Interviewer: The target is the CRISPR-associated endoribonuclease Cas2 from Desulfobacter: MFFLVCFDIVDNRVRYRVVKILKGYGTRVQKSVFECANMTEYKFMKMQSDLEEIIDHGEDTIRYYPLCKHCVGQVEFSGTGNPPNTRAYSVL

The starting antibody Fv, numbered sequentially along each chain, is: VH: QVHLQQSGAELMKPGASVKISCKATGYTPGFDFLEWVKQRPGHGLEWLGEIDPEDSYIHYNEKFKGKATFTTDTSSNTAYMQLSSLTSEDSAVYYCSRDSLSINFAYWGQGTSVTVSS VL: DIVMTQATPSIPVTPGESVSISCRSNKSRGDSSGAKRSYWFLQRPGQSPRLLIFRGSNRASGVPDRFSGSGSGTAFTLRISRVEAADVGIYFCLQNGSDQDTFGAGTKLELK

Folding the sequences together gives this model.
Amino acid sequence: MFFLVCFDIVDNRVRYRVVKILKGYGTRVQKSVFECANMTEYKFMKMQSDLEEIIDHGEDTIRYYPLCKHCVGQVEFSGTGNPPNTRAYSVL
Amino acid sequence: QVHLQQSGAELMKPGASVKISCKATGYTPGFDFLEWVKQRPGHGLEWLGEIDPEDSYIHYNEKFKGKATFTTDTSSNTAYMQLSSLTSEDSAVYYCSRDSLSINFAYWGQGTSVTVSS
Amino acid sequence: DIVMTQATPSIPVTPGESVSISCRSNKSRGDSSGAKRSYWFLQRPGQSPRLLIFRGSNRASGVPDRFSGSGSGTAFTLRISRVEAADVGIYFCLQNGSDQDTFGAGTKLELK
């Protein structure tokens, strides 16, 4: 599975921990955006559980957008950046 | 199991600086912060701040900015805290503590006693 | 700034009794997550602090189930059922804050 993970974390200390956890699962493509390729259901549930234990549910948000294989192949960007690695998430 | 070994007791003169070490041994899981804690008799525990030993991230308690300085040596799996311009108020036991993933303060060192004589 | 208050500095106990230790924060962290940012530690005489309870109600490894944490908003409680002689020492609460972690002043558990 492929997830686009977007977050809005208020506390700098909590945000650092969120970023550190997400670096173990995917690539940071924007300041508050990660692309997590090759995610199993187990791996996703663990990532979600770890993040939920550290964020403030009263002020922080994290969104997990599952993207289909075709949609990932259609991703475009402007400015600096790279397209998603289609081979990494299409191998599943 | 993580084991934290701190450097020995220090007897210091006012105005000097001291550097305390904290060496981690045993299994050290990937992402973990190191916390520093001060304990004076009658003042309980005070959090000094935290450092990511694998990155440049450091966060000091504002009260101790300029007093405490954190560094790490990843090759020896050792963290350091330096206390500058020592006064009698700095006489305490200092602990290092390591987080385990999302669990803060999961492991504690044995403590390092610092005594500042007049 | 967060201030953690343990109003009772000492509690005399007899082995077999149950006891509750209270901690209060001057600031809430929004929802029930304030309780989920609370921690409890035991420091026995001559020893380092030991984590007992993390994120409100979770027992650390090796901590007996007679220890339980609870609370909501700004009020947190550690309950110890059937106190043993080995439970004597100083109990500290802590709350994770945005700028700092803050300990309570401690509550000493003593044998009568």
């Amino acid at each position: 599975m492929f997830f686009l993970v977007c977050f809005d974390i208020v506390d700098n200390r909590v945000r650092y921990r969120v970023v550190k956890i997400l670096k173990g699962y995917g690539t940071r493509v924007q300041k508050s955006v990660f692309e997590c390729a090759n995610m199993t259901e187990y791996k996703f549930m663990k990532m979600q559980s770890d993040l939920e234990e550290i964020i403030d549910h009263g002020e922080d948000t994290i969104r997990y957008y599952p993207l289909c294989k075709h949609c990932v192949g259609q991703v475009e960007f402007s400015g600096t950046g790279n397209p998603p690695n289609t081979r990494a998430y299409s191998v599943l | 199991q993580v084991h934290l070994q701190q450097s020995g007791a220090e007897l210091m003169k006012p105005g000097a600086s001291v550097k305390i070490s904290c060496k981690a041994t045993g299994y050290t899981p990937g992402f973990d912060f190191l916390e520093w804690v001060k304990q004076r008799p009658g003042h309980g525990l005070e959090w000094l701040g935290e450092i990511d030993p694998e990155d440049s991230y450091i966060h000091y308690n504002e009260k101790f900015k300029g007093k405490a300085t954190f560094t790490t040596d990843t090759s020896s799996n050792t963290a350091y805290m330096q206390l500058s311009s020592l006064t009698s108020e700095d006489s305490a036991v200092y602990y290092c503590s390591r987080d385990s993933l999302s669990i803060n303060f999961a492991y504690w060192g044995q403590g390092t006693s610092v005594t500042v004589s007049s | 700034d967060i201030v953690m208050t343990q109003a009772t500095p000492s509690i005399p106990v007899t082995p077999g009794e149950s006891v509750s230790i209270s901690c209060r924060s001057n600031k809430s962290r929004g929802d029930s997550s304030g309780a989920k940012r609370s921690y409890w530690f035991l420091q026995r005489p001559g020893q380092s602090p030991r984590l007992l309870i993390f994120r409100g109600s979770n027992r650390a490894s090796g901590v007996p189930d007679r220890f339980s944490g609870s609370g909501s908003g700004t009020a947190f409680t550690l309950r110890i059922s059937r106190v043993e002689a080995a439970d004597v020492g100083i109990y500290f609460c802590l709350q994770n804050g945005s700028d700092q972690d803050t300990f309570g002043a401690g509550t000493k558990l003593e044998l009568k």

Designer: All structures and effects of sequence changes here are inferred from computed predictions, not measured.

Interviewer: Is the variant with VH F31L, VH F33P and VL R37K likely to gain or lose affinity?

Designer: Likely to lose it. Originally, VH F31 rests against target K20, VH F33 against target Y16 and R17, and VL R37 only grazes the target. The variant has no reliable pose, though losing aromatic packing could contribute.

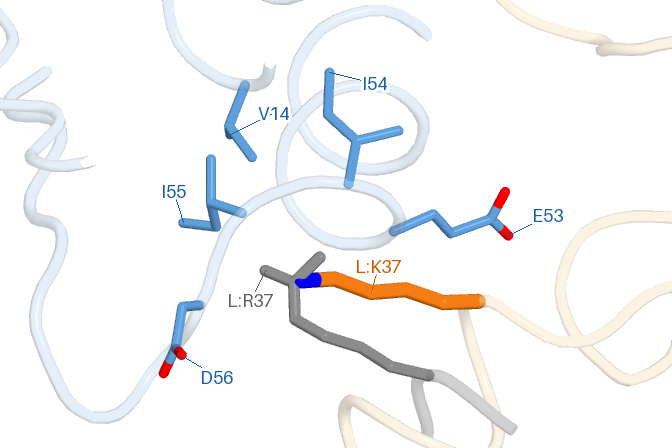
VL R37K near target I54, I55 and D56, with old side chains gray, new ones orange and target residues blue. Here and below, any dashes link polar atoms that lie close in one sampled model; the text goes by what most predictions agree on, which may be fewer bonds.

Interviewer: Will VH P53L, VL K36R and VL R37K let the binder engage more strongly?

Designer: Yes, more strongly, the prediction says. In CDR-L1, VL R36 and K37 both form new salt bridges to target D56, and K37 also reaches target E59. VH L53 makes no lasting contact. Positive charge seems to suit this acidic loop, though no single replacement can be credited. This becomes the incumbent.

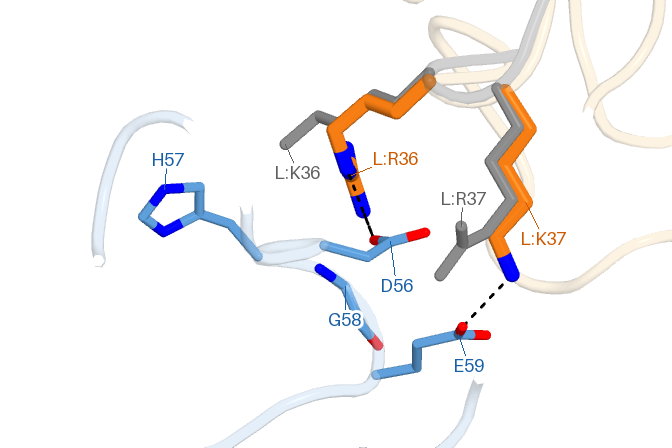
VL R37K and K36R near target D56 and E59, with the old binder overlaid on the new pose.

Interviewer: Tighter or looser binding after VH Y57A, VL R55I and VL G97H?

Designer: Predicted to be far looser. In the incumbent, VH Y57 lies against target Y16, while VL R55 and G97 hydrogen-bond to target E53 and R13 respectively. All these sites change together, and no dependable pose emerges.

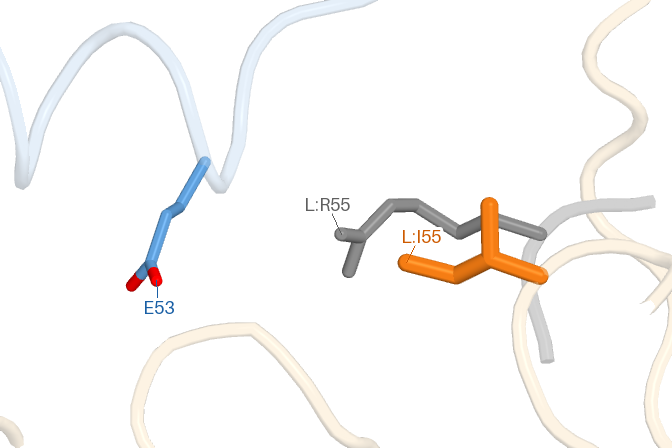
VL R55I beside target E53.

Interviewer: Relative to the incumbent, is VH F31Y with VL R36K and S98L tighter or looser?

Designer: Far looser in the model, with no convincing pose. It alters VH F31's packing on target K20 and I21 and VL R36's bridge to target D56. Leucine also lacks the hydroxyl of VL S98, which hydrogen-bonds to target N12.

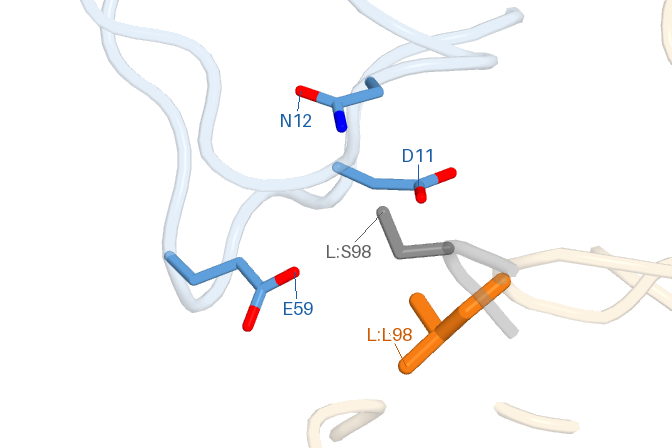
VL S98L near target D11, N12 and E59.

Interviewer: Would VH S100I, VL R36K and VL G97F make the binder better?

Designer: Probably not; it looks worse. Lysine at VL 36 loses the bridge to target D56, perhaps lacking arginine's reach. VL F97 merely brushes target R13, where glycine made a backbone hydrogen bond. VH 100 stays out of contact.

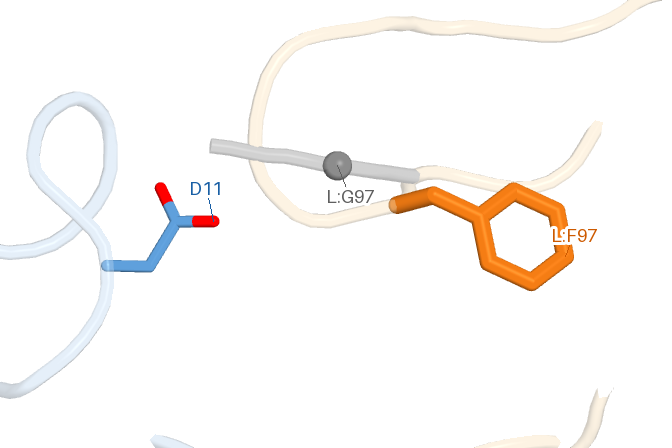
VL G97F beside target D11.

Interviewer: How is affinity likely to move with VH Y57W, VH S102T and VL S33E?

Designer: It is likely to rise. The larger ring of VH W57 covers target R13 as well as Y16. VH T102 trades a hydrogen bond to target E53 for wider packing across D50, E53 and I54. VL E33 newly lies against target D56 and H57, despite sharing D56's charge, while VL R36 loses its bridge there. Added packing may outweigh those costs, and all three carry forward.

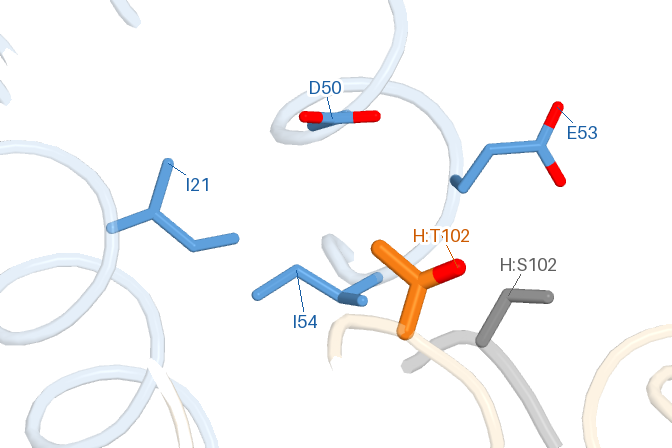
VH S102T among target I21, D50, E53 and I54.

Interviewer: Will VH E50I, VH H59A and VL E33I strengthen engagement?

Designer: No, it is predicted to weaken greatly. VH E50's salt bridges to target R13 and R17 vanish, as does VH H59's packing on R13, and VL I33 loses contact. Leaving those arginines without an acidic partner is a plausible cause.

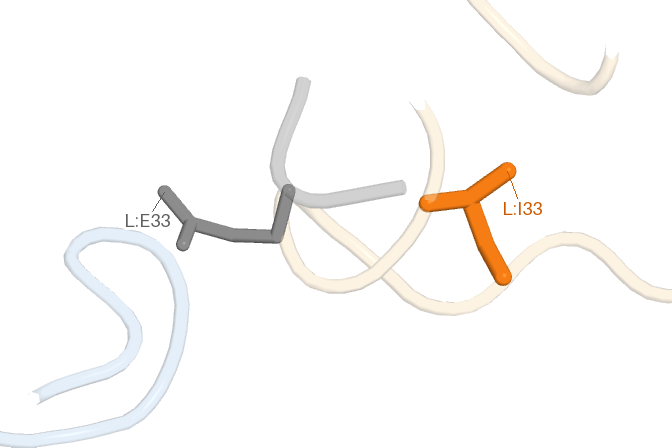
VL E33I, with the old binder overlaid on the new pose and no target residue close enough to draw.

Interviewer: Tighter or looser after VH F31W, VH D99I and VL R55S?

Designer: Looser, as computed. VH I99 cannot keep aspartate's salt bridge to target R17, and VL S55 reduces a bridge to target E53 to a hydrogen bond. VH W31 touches only target K20, whereas phenylalanine also met R17 and I21.

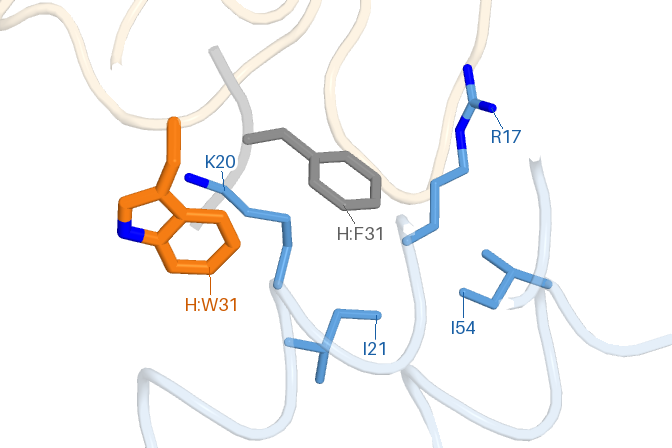
VH F31W near target R17, K20, I21 and I54.

Interviewer: How does VH L101W with VL R29N and S98Y compare with the incumbent?

Designer: Far looser is the prediction, and the binder docks differently. VH 101 leaves target D50 for K23, T27 and S90. VL 98 moves from the edge of target D11 and R13 onto I21, and VL 29 still touches nothing steadily. The bulky rings may not fit the earlier arrangement.

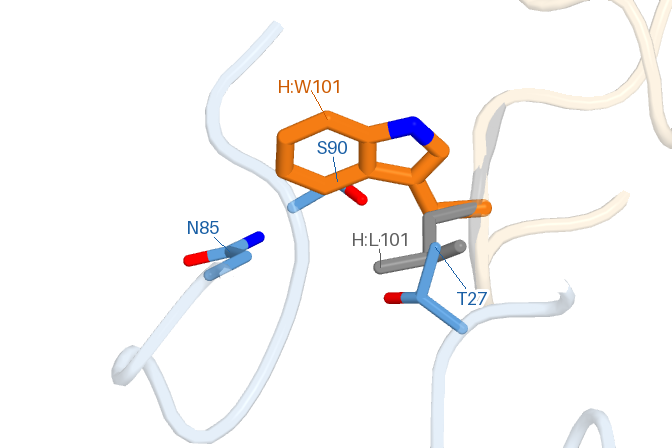
VH L101W near target T27, N85 and S90, with the old binder overlaid on the new pose.

Interviewer: Would VH E54Q, VH T102Y and VL E33W improve it?

Designer: Probably not; it looks far worse and yields no trustworthy pose. Glutamine removes the charge that pairs VH E54 with target K20. Large rings might also crowd target D50, E53 and I54 at VH 102, or D56 and H57 at VL 33.

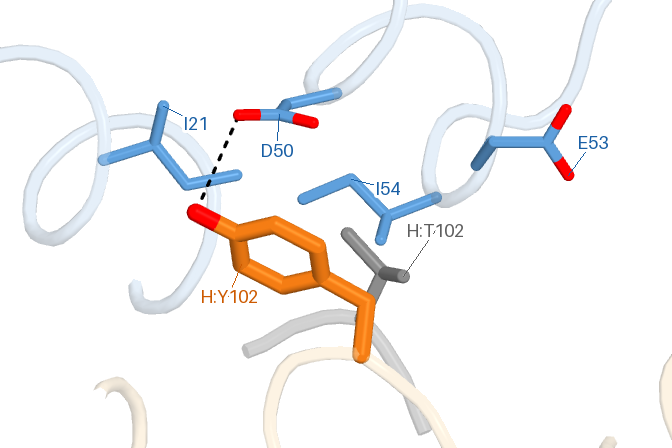
VH T102Y among target I21, D50, E53 and I54.

Interviewer: Is VL R29M alone likely to gain or lose affinity?

Designer: Likely to lose it. Neither residue contacts the target steadily, although VL R36's hydrogen bond to target H57 disappears. The effect may be indirect, through loop shape or charge.

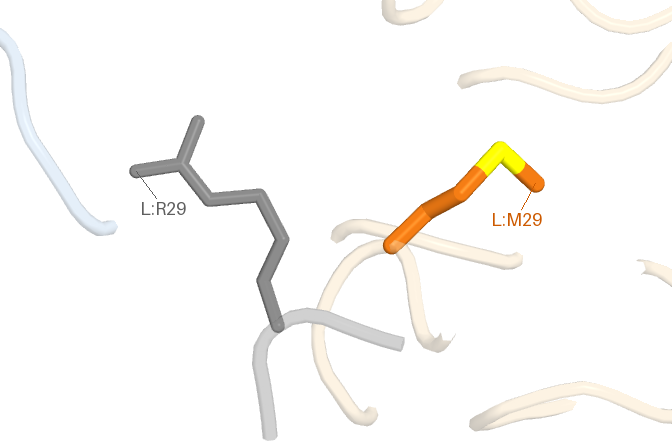
VL R29M, with the old binder overlaid on the new pose and no target residue close enough to draw.

Interviewer: Will VH F31D, D55V and N104D make it engage more strongly?

Designer: No, far less strongly by prediction, with no credible pose. VH 31 loses the ring lying on target R17, K20 and I21, and valine cannot reproduce VH D55's hydrogen bond to target Y16. VH N104 only skims target R17, and adding acids near it does not rescue this combination.

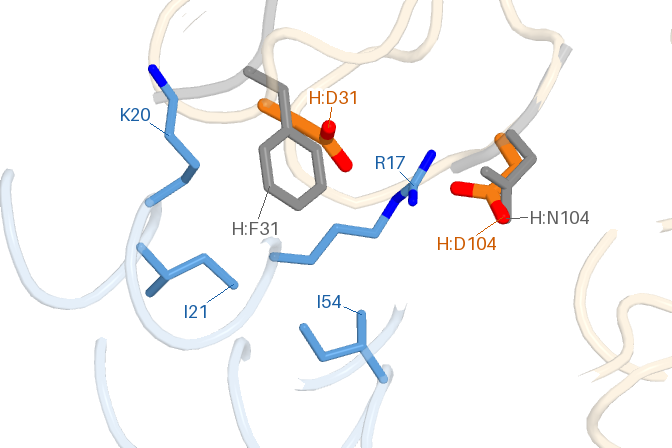
VH F31D and N104D near target R17, K20 and I21, with the variant overlaid on the earlier pose.

Interviewer: Tighter or looser after VH F31L alone?

Designer: Neither, really, in the model. Leucine keeps the packing on target K20 and gives up R17 and I21, so the ring seems dispensable here. That hints that the first step suffered from another replacement, though the background differed. The incumbent stays.

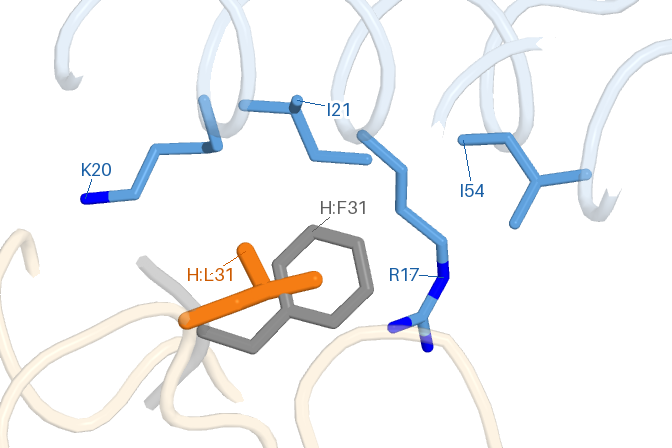
VH F31L near target R17, K20 and I21.

Interviewer: Against the incumbent, is VH H59D with VL R36V and R55N tighter or looser?

Designer: Expected to be far looser, and no pose is reliable. VH H59 packs against target R13, VL R36 hydrogen-bonds to target H57 and the E52 and E53 backbone, and VL R55 bridges to E53. Removing arginines facing an acidic surface probably hurts.

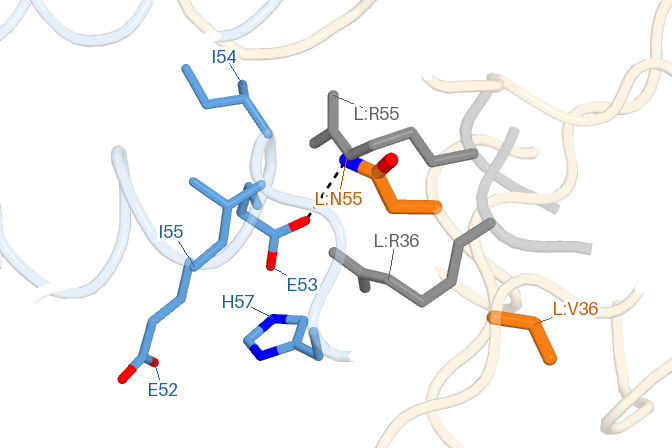
VL R36V and R55N near target E52, E53 and H57.

Interviewer: Would VH L101V make the binder better?

Designer: Probably, yes. Leucine lies against target D50, whereas valine nestles against R17, K20 and I21 and makes a backbone hydrogen bond to R17. VH S100 and N104 gain hydrogen bonds to that arginine too. The shorter side chain apparently lets CDR-H3 settle around it. This is the new incumbent.

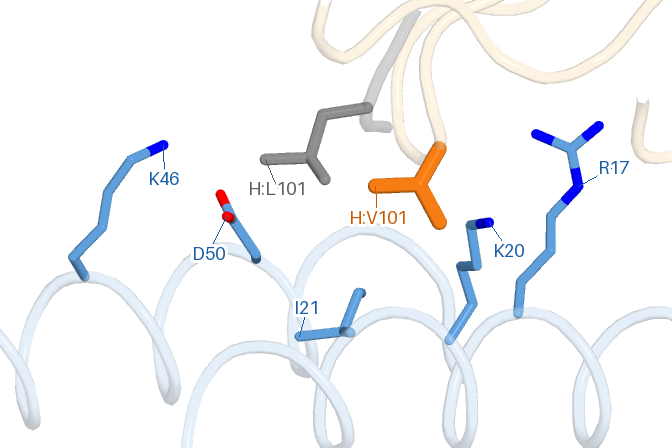
VH L101V near target R17, K20, I21 and D50.

Interviewer: Is VL D99S likely to gain or lose affinity?

Designer: Likely to lose it. Neither side chain at this CDR-L3 position holds a target contact, so the contacts leave this unexplained.

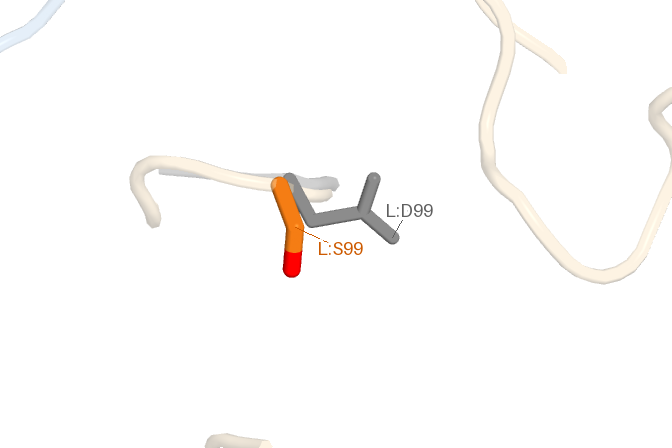
VL D99S, with no target residue close enough to draw.

Interviewer: Will VH N104L let it engage more strongly?

Designer: No, it is modelled as far weaker. Leucine cannot replace the amide's hydrogen bond to target R17, and VH V101 also stops packing on that arginine. A polar partner appears important here.

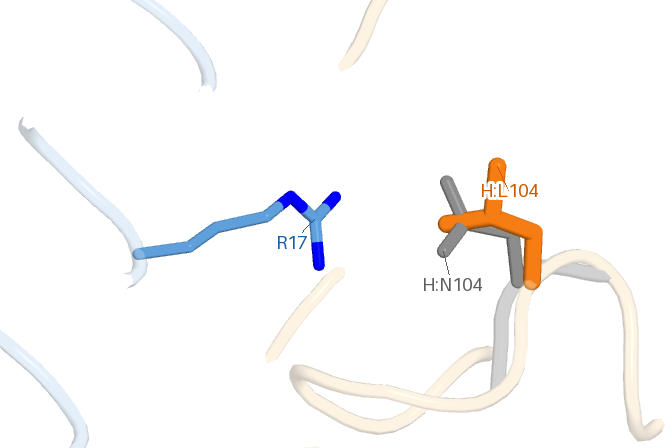
VH N104L beside target R17.

Interviewer: Tighter or looser after VH G30T, VL D99S and VL D101L?

Designer: Predicted looser. VL L101 offers only packing where aspartate formed a salt bridge with target R13, and VH S100 and V101 lose their backbone bonds to target R17. VL S99's new hydrogen bonds to target D11 apparently cannot compensate. VH 30 remains out of contact.

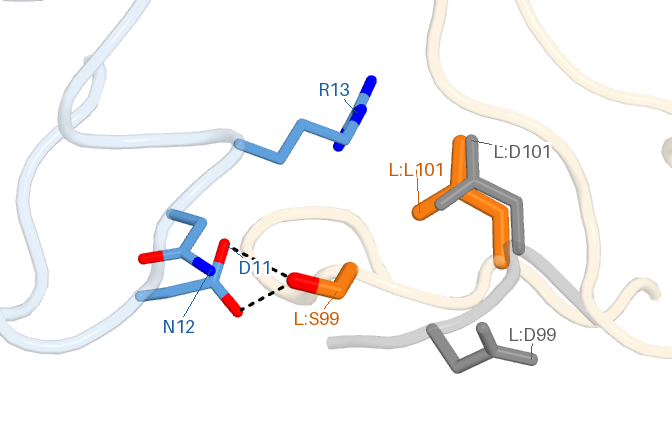
VL D99S and D101L near target D11, N12 and R13.

Interviewer: Which design is best overall?

Designer: The one carrying VH P53L, Y57W, L101V and S102T with VL S33E, K36R and R37K. It is predicted to be far better than the start, with moderate confidence in its interface.

Its sequence is: VH: QVHLQQSGAELMKPGASVKISCKATGYTPGFDFLEWVKQRPGHGLEWLGEIDLEDSWIHYNEKFKGKATFTTDTSSNTAYMQLSSLTSEDSAVYYCSRDSVTINFAYWGQGTSVTVSS VL: DIVMTQATPSIPVTPGESVSISCRSNKSRGDSEGARKSYWFLQRPGQSPRLLIFRGSNRASGVPDRFSGSGSGTAFTLRISRVEAADVGIYFCLQNGSDQDTFGAGTKLELK

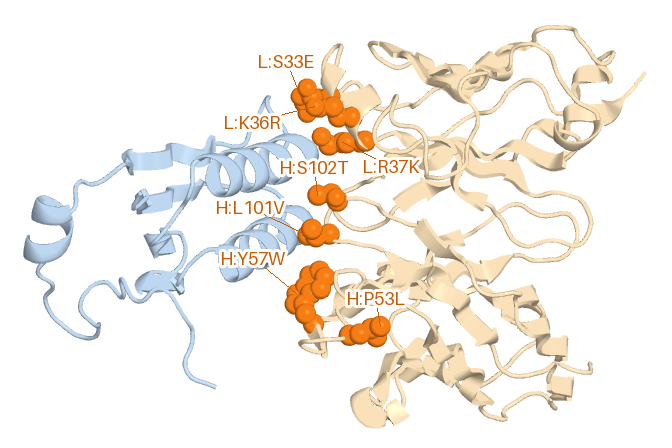
The final complex, with the target pale blue, the binder pale orange and changed side chains as orange spheres.

Interviewer: What does this target want from a binder?

Designer: The predictions favor acids around its basic helix: VH E50 and VL D101 for target R13, VH E35, E50 and D99 for R17, and VH D32, D52 and E54 for K20. They favor aromatics at VH 33 and 57 against target Y16, with VH D55 hydrogen-bonding to it. In CDR-H3, they prefer compact V101 and T102 for packing, and polar N104 beside target R17. The acidic stretch from target E53 to D56 suits basic VL R55 and K37, with VL R36 against neighboring H57.

They disfavor hydrophobic replacements for the partners of target R13 and R17 and, less certainly since these came in groups, bulky rings at VH 101 and 102 or VL 97 and 98. Even VL R29 and D99, without steady contacts, appear worth keeping.